A tryptophan carried on a loop is the landmark of this site on a SnoaL-like domain-containing protein from Mycobacterium. Beside it, the target's strands present a mixture of hydrophobic, polar and charged side chains. An 82-residue minibinder meets this surface mainly through its second and third helices.

Target sequence: MGRLPVPLPGPVRKAINAVNAGDTRSLLALFTPNTGYVKDWGRKFRGSEAIRSWSNREFIGRHVKLQVATFYLTDEGDTVVIAEVGGFGFKSPCAFTFHVDGELLTNMRTCRY

Starting binder sequence: MFSLADLRSPRTALRYLRVTLRRFRRMRSIPYREQLRFQVVAQELARHYERKGSRAARRIVAEVDRLAEEAHALYIRLERAA

Folding the sequences together gives this model.
């Protein structure tokens, strides 16, 4: 069951907006410098260049669109977003987990499109 | 909403993932909510073990990520075939 509308943490909302706008620069800027990473199905991409390359190949470059169905916060400071991932003729339910540190993300776990 | 709180323990969650994937392989379609539950449990379980940091825990994370990737790929293939 989905429960809304609790405001998404700012960095998470900005990340989702950046992805939906195809805005790689804004997405990368949200990760902590040098230490921020994306984990995609067990593959880890740390630092701006690795994340950019991954995103161009597998994420924003694939024109991924996220429609948030619901989200919740964990006791450990994670934000779990339940979204439909769409683009070019199909949808898939995915869970994204973001770890927020202030106005930045230390990491994002994704599902590949 | 699906989380580890819906399962009694991390070991029960891991068994759920293993058993459920086997079931998914035999299905002609996977209900959206079942796939979503699978992915949420996998993400929560992986984060649980990542925090532990031991070699044994890292092996479990690797298995959970493989199960989640396979379930996702299967779901997409079945949706495209429908």
């Amino acid at each position: 069951m989905g429960r809304l509308p609790v405001p998404l943490p700012g960095p998470v909302r900005k990340a989702i907006n950046a992805v939906n706008a195809g805005d790689t620069r804004s997405l990368l800027a949200l990760f902590t410098p040098n230490t921020g990473y994306v984990k995609d199905w067990g593959r880890k991409f740390r630092g701006s260049e690795a994340i950019r390359s991954w995103s161009n190949r597998e994420f924003i470059g694939r024109h991924v669109k996220l429609q948030v169905a619901t989200f919740y916060l964990t006791d450990e400071g994670d934000t779990v977003v339940i979204a439909e991932v769409g683009g070019f003729g199909f949808k898939s339910p995915c869970a994204f987990t973001f770890h927020v540190d202030g106005e930045l993300l230390t990491n994002m776990r994704t599902c590949r499109y | 909403m699906f989380s580890l709180a819906d399962l009694r323990s991390p070991r029960t969650a891991l068994r759920y993932l293993r058993v459920t994937l086997r079931r998914f392989r035999r299905m002609r379609s996977i209900p959206y909510r079942e796939q979503l539950r699978f992915q949420v449990v996998a993400q929560e379980l992986a984060r649980h073990y990542e925090r532990k940091g031991s070699r044994a825990a890292r092996r479990i994370v690797a298995e959970v990520d493989r199960l989640a990737e396979e379930a996702h790929a299967l779901y997409i293939r079945l949706e495209r075939a429908a």

Every structure here, and every gain, loss or lack of change, is a computational estimate rather than a measurement. Each variant makes one substitution in the current lead, the best binder so far, and is compared with it.

We begin with D65E in helix 3. The binder's aspartate lies against target W41, the landmark tryptophan, and G42, and forms a salt bridge with target R109. The predicted effect is neutral, so the starting design remains the current lead. Glutamate still touches target W41 but pairs with K39 instead of R109 and leaves G42. One salt bridge may simply stand in for the other.

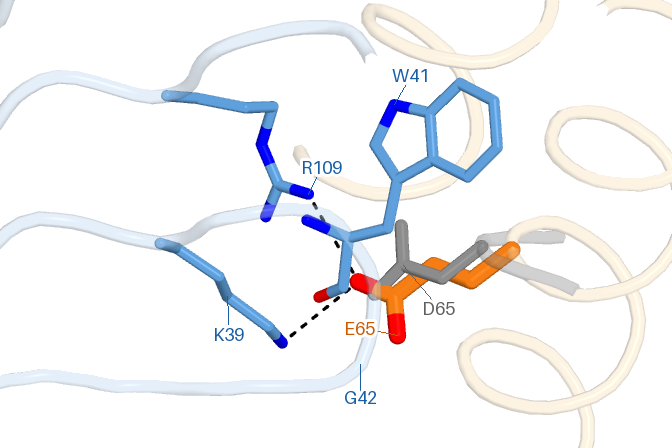
D65E beside target K39, W41, G42 and R109, with the old side chain gray, the new one orange and target residues blue. Here and below, any dashes link polar atoms that lie close in one sampled model; a bond that most other predictions lack is treated as absent in the text.

Q39R replaces a helix 2 glutamine that only grazes target W41, P93 and A95. This variant is predicted to bind worse and is set aside. It yields no reliable model of the complex, so we can only suppose that a long, charged side chain fits poorly among these largely nonpolar neighbors.

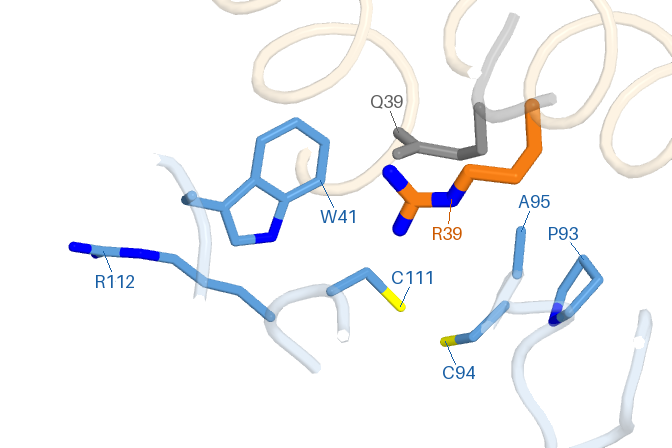
Q39R near target W41, P93, C94 and A95.

In H72N, the helix 3 histidine being replaced rests on target W41 and hydrogen-bonds to target S92 and the backbone of R112. The variant comes out far ahead in the prediction and becomes the current lead. Asparagine keeps the tryptophan contact and the backbone bond while giving up the bond to serine. Farther along the helix, binder I76 gains contact with target Y113, and binder E79 with target F90. A compact amide may let the helix settle better than the ring allows.

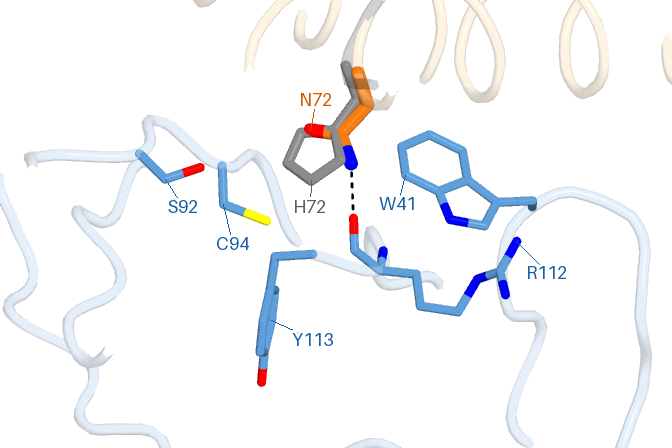
H72N among target W41, S92, R112 and Y113.

I76L changes the helix 3 isoleucine that now lies against target F90 and Y113. The predicted effect is negative, and isoleucine stays. Leucine reaches the same two rings, while binder M1 loses its contact with target Y72. The local contacts do not explain the decline.

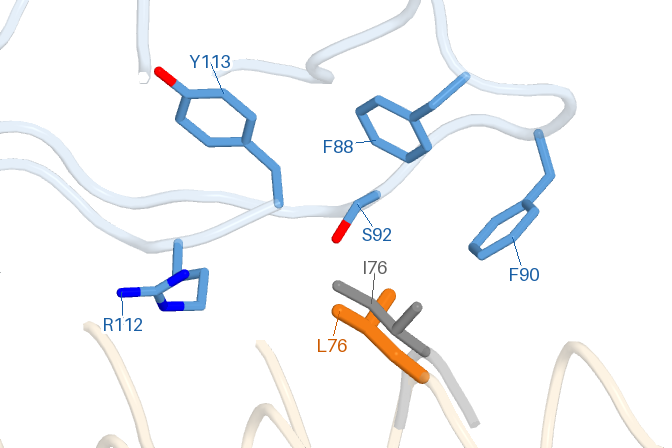
I76L with target F88, F90, R112 and Y113.

D65E is now made alongside binder N72. In this background the aspartate forms salt bridges with both K39 and R109 of the target, besides touching W41 and G42. The variant is inferior by the score and is dropped. Glutamate retains only target K39 and W41, and the salt bridge from binder E69 to target R43 is among the losses elsewhere. The shorter acid seems better placed to serve two positive partners at once.

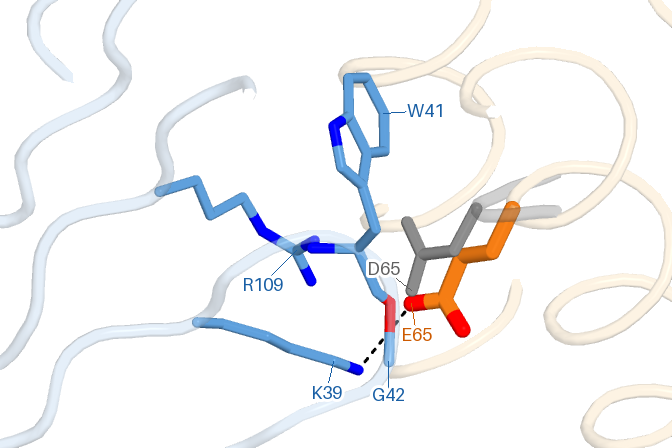
D65E in the N72 binder, with target K39, W41, G42 and R109.

A68I enlarges a helix 3 alanine that sits against target W41. The result is expected to be a much weaker binder. No trustworthy bound structure emerges, but a plausible reason is that a branched side chain cannot fit where a methyl group already meets the ring.

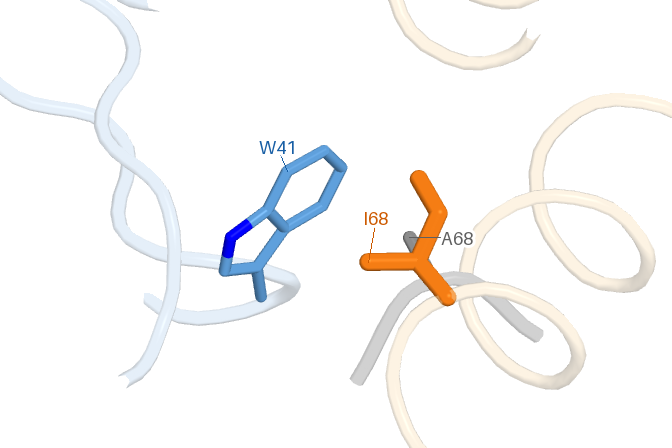
A68I facing target W41.

Y32W alters a helix 2 tyrosine that lies over target E84 and P93 and hydrogen-bonds to that glutamate. It falls far behind in the prediction. Its placement is uncertain; tryptophan is still aromatic, but its greater bulk and lack of a hydroxyl may both matter.

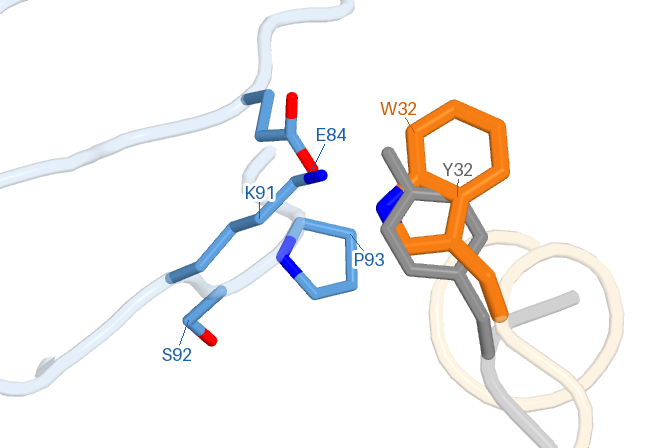
Y32W beside target E84, K91, S92 and P93.

The helix 2 alanine changed in A46L makes only glancing contact with target R109. The predicted effect is strongly negative, with no dependable complex to inspect. Leucine could crowd this arginine, which pairs with the binder's acidic residues. Light contact need not mean spare room.

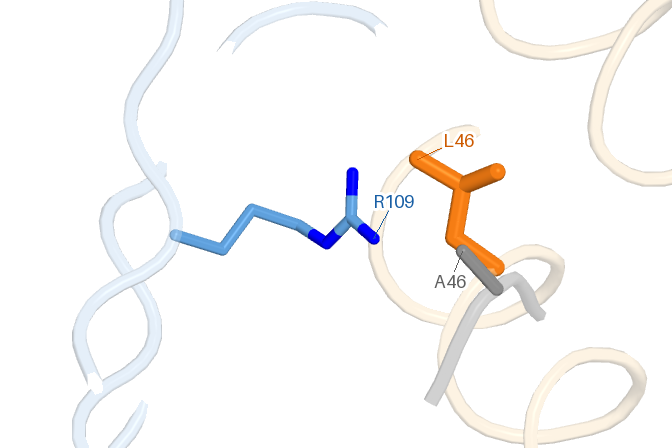
A46L next to target R109.

R47M removes a helix 2 arginine with several target partners: a salt bridge to D78, a hydrogen bond to N107, and packing against T97 and R109. Predicted binding is essentially unchanged, and the current lead keeps arginine. Methionine touches target D78 and T97 without the polar bonds, and binder Q43 loses its hydrogen bond to target T97. Perhaps arginine's bonds only just repay the cost of taking its charge out of water near another arginine.

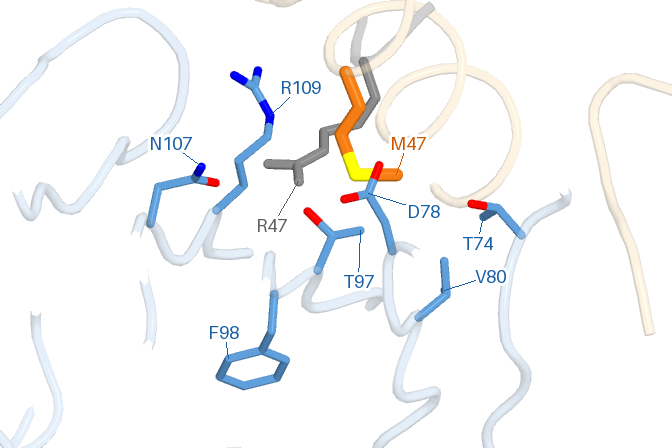
R47M among target D78, T97, N107 and R109.

L36W concerns the helix 2 leucine nestled against target I82 and P93. The variant is predicted to bind far worse and cannot be placed with confidence. The large indole probably overfills the space at this hydrophobic patch.

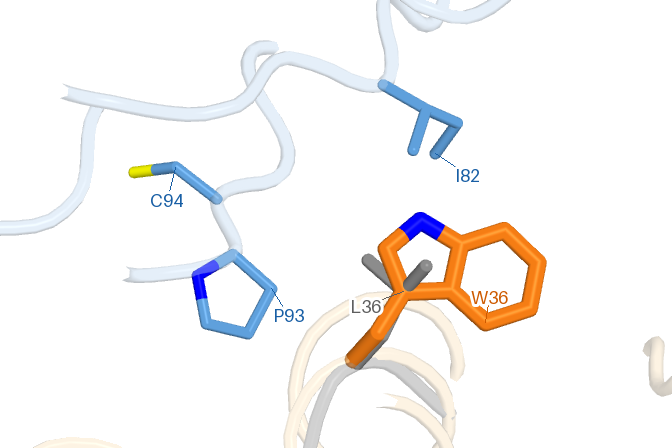
L36W laid onto the earlier design's pose, with target I82, P93 and C94.

One position earlier, Q35L replaces a glutamine that also leans on target P93. By the score it is greatly inferior. No reliable arrangement is found, and the old contact offers little explanation, since leucine could in principle pack against proline too.

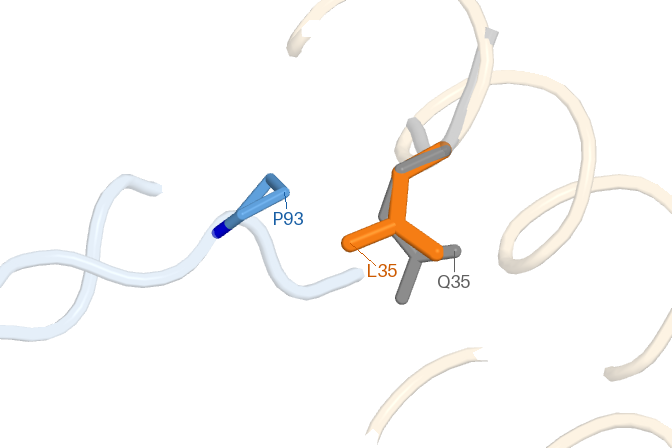
Q35L beside target P93.

Y32E returns to the binder tyrosine that covers target E84 and P93. This variant is expected to be a much weaker binder, and its bound geometry is unresolved. Glutamate removes the ring and would bring a negative charge near target E84. Together with Y32W, this suggests that the position needs tyrosine's particular combination of shape and hydrogen bonding.

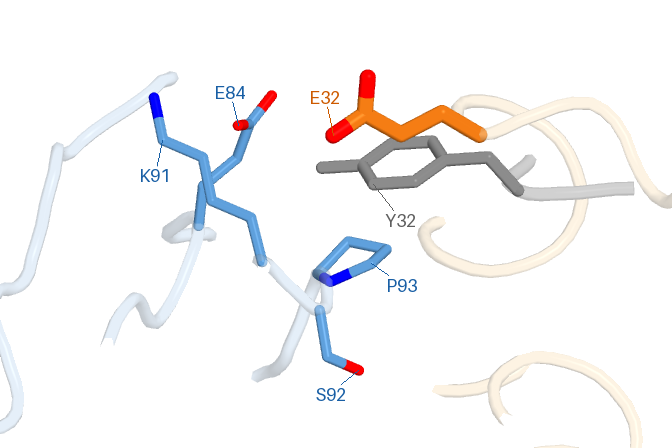
Y32E beside target E84, K91, S92 and P93.

L36I swaps the leucine on target I82 and P93 for its isomer. The prediction puts it far behind, without a credible bound structure. Isoleucine branches closer to the backbone and is less favorable in a helix. Since tryptophan also fares badly here, leucine's shape appears to count for more than hydrophobicity alone.

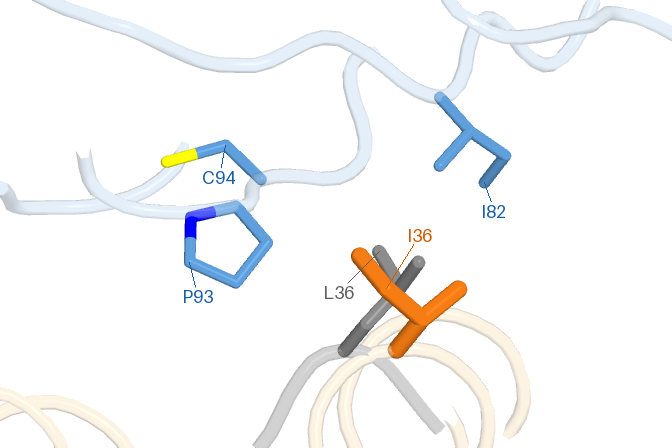
L36I with target I82, P93 and C94.

The current lead still carries only H72N when A68G removes the methyl group that touches target W41. This variant is predicted to bind far better and is carried forward. Glycine itself hardly meets the ring, but binder A42 and Q43 on helix 2 now pack against it, while binder N72 no longer does. Binder Q43 also gains a hydrogen bond to the backbone of target T110 and loses one to T97. Glycine usually costs helix stability, but here it seems to repay that by letting the tryptophan settle between the two helices.

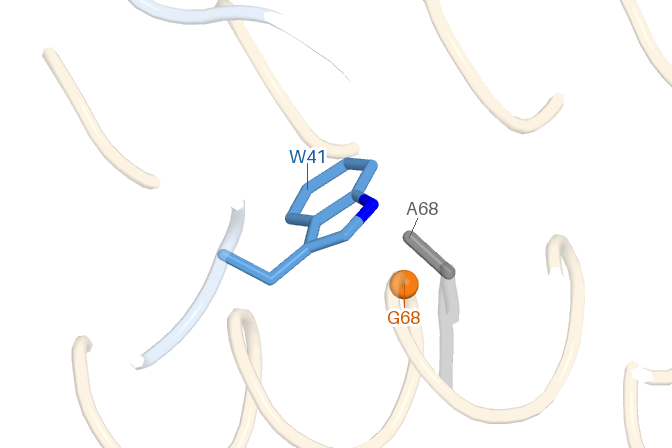
A68G facing target W41.

V40A trims a helix 2 valine in contact with target I82. The predicted effect is large and negative. The model gives no firm placement, though losing two methyl groups would plausibly leave a gap in the hydrophobic packing.

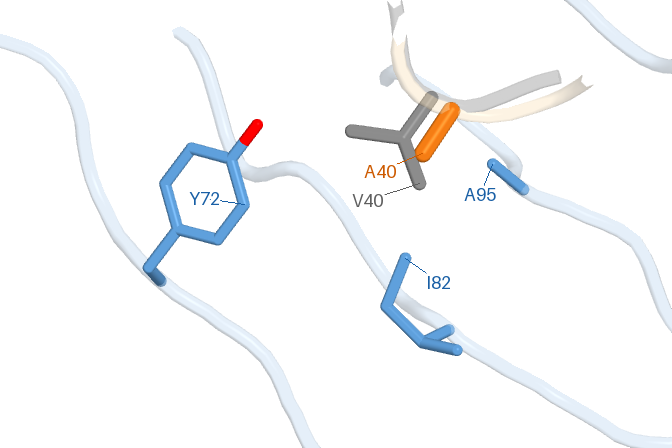
V40A near target Y72, I82 and A95.

I76L is tried again, now with binder G68 present and the isoleucine touching only target Y113. It comes out ahead in the prediction and becomes the current lead. Leucine reaches target F90, R112 and Y113. Binder N72 adds a hydrogen bond to target W41 and packing against R112, and binder Y32 gains contact with target S92. The same substitution was unfavorable before A68G, so the glycine probably shifts how helix 3 sits and thus which shape fits here.

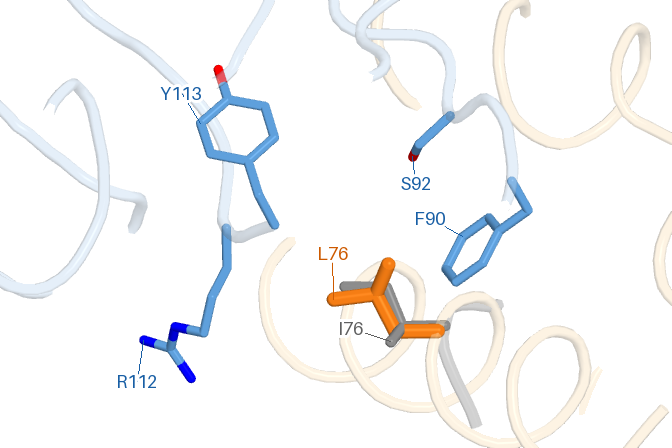
I76L in the G68 binder, with target F90, S92, R112 and Y113.

E44R reverses the charge of a helix 2 glutamate that both touches and hydrogen-bonds to target Y72. The variant is expected to be a weaker binder and is not kept. Arginine turns to target T74 and forms a salt bridge with target E76, while binder Q43 loses its contacts with target R109. The new ion pair apparently fails to make up for what is surrendered.

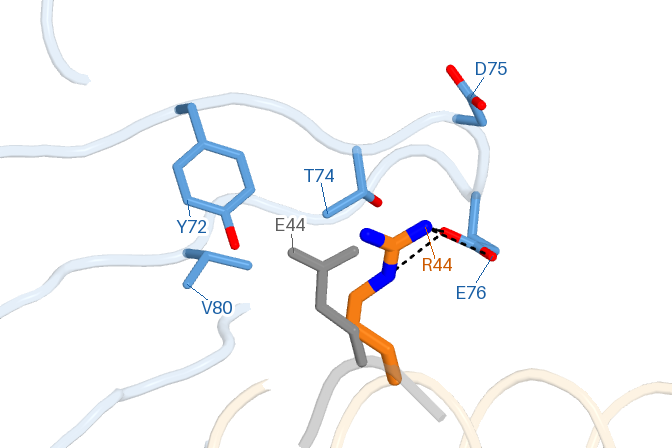
E44R among target Y72, T74 and E76.

G68P puts proline in place of the glycine that just brushes target W41. It is far inferior by the score. Proline does pack against the ring, but binder A42 loses its contact there and binder Q35 leaves target P93. Proline likely takes up room the tryptophan needs, and it may also distort helix 3.

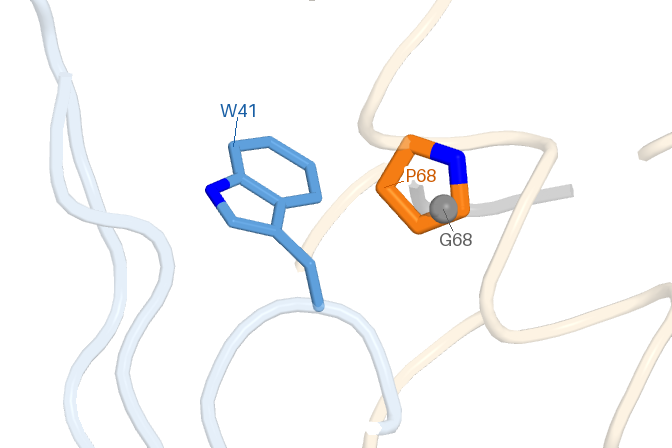
G68P facing target W41.

G68I places isoleucine at the same lightly touching position opposite target W41. It is predicted to bind much worse, and no convincing complex results. Glycine thus outperforms alanine, proline and isoleucine in the predictions, consistent with a need for empty space beside the ring.

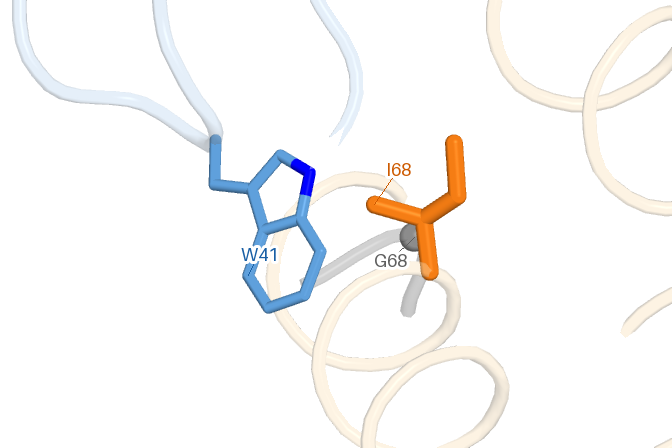
G68I facing target W41.

The best design overall carries H72N, A68G and I76L. It is predicted to bind far better than the starting design, and its interface is modelled with confidence.

Final binder sequence: MFSLADLRSPRTALRYLRVTLRRFRRMRSIPYREQLRFQVVAQELARHYERKGSRAARRIVAEVDRLGEEANALYLRLERAA

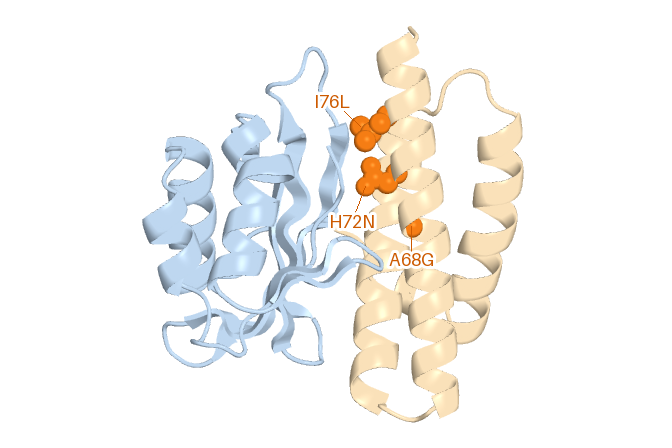
The final complex, with the target pale blue, the binder pale orange and the side chains that differ from the start as orange spheres.

The predictions favor a binder that makes room for target W41. On helix 3, that means glycine at 68 and a compact hydrogen-bonding asparagine at 72, with binder A42 and Q43 meeting the ring from helix 2. Once the glycine is present, leucine at 76 is preferred against target F90, R112 and Y113.

On helix 2, the predictions favor keeping Y32, Q35, L36 and V40 over the target patch formed by I82, E84 and P93, where even a conservative substitution can be costly. Among the charged binder positions, they prefer aspartate at 65 for target K39 and R109, and glutamate at 44 for target Y72, while 47 accepts either arginine or methionine. The changes to avoid in the binder are added bulk at 46 or 68, arginine at 39 or 44, and reshaping or shrinking the side chains that cover target I82 and P93.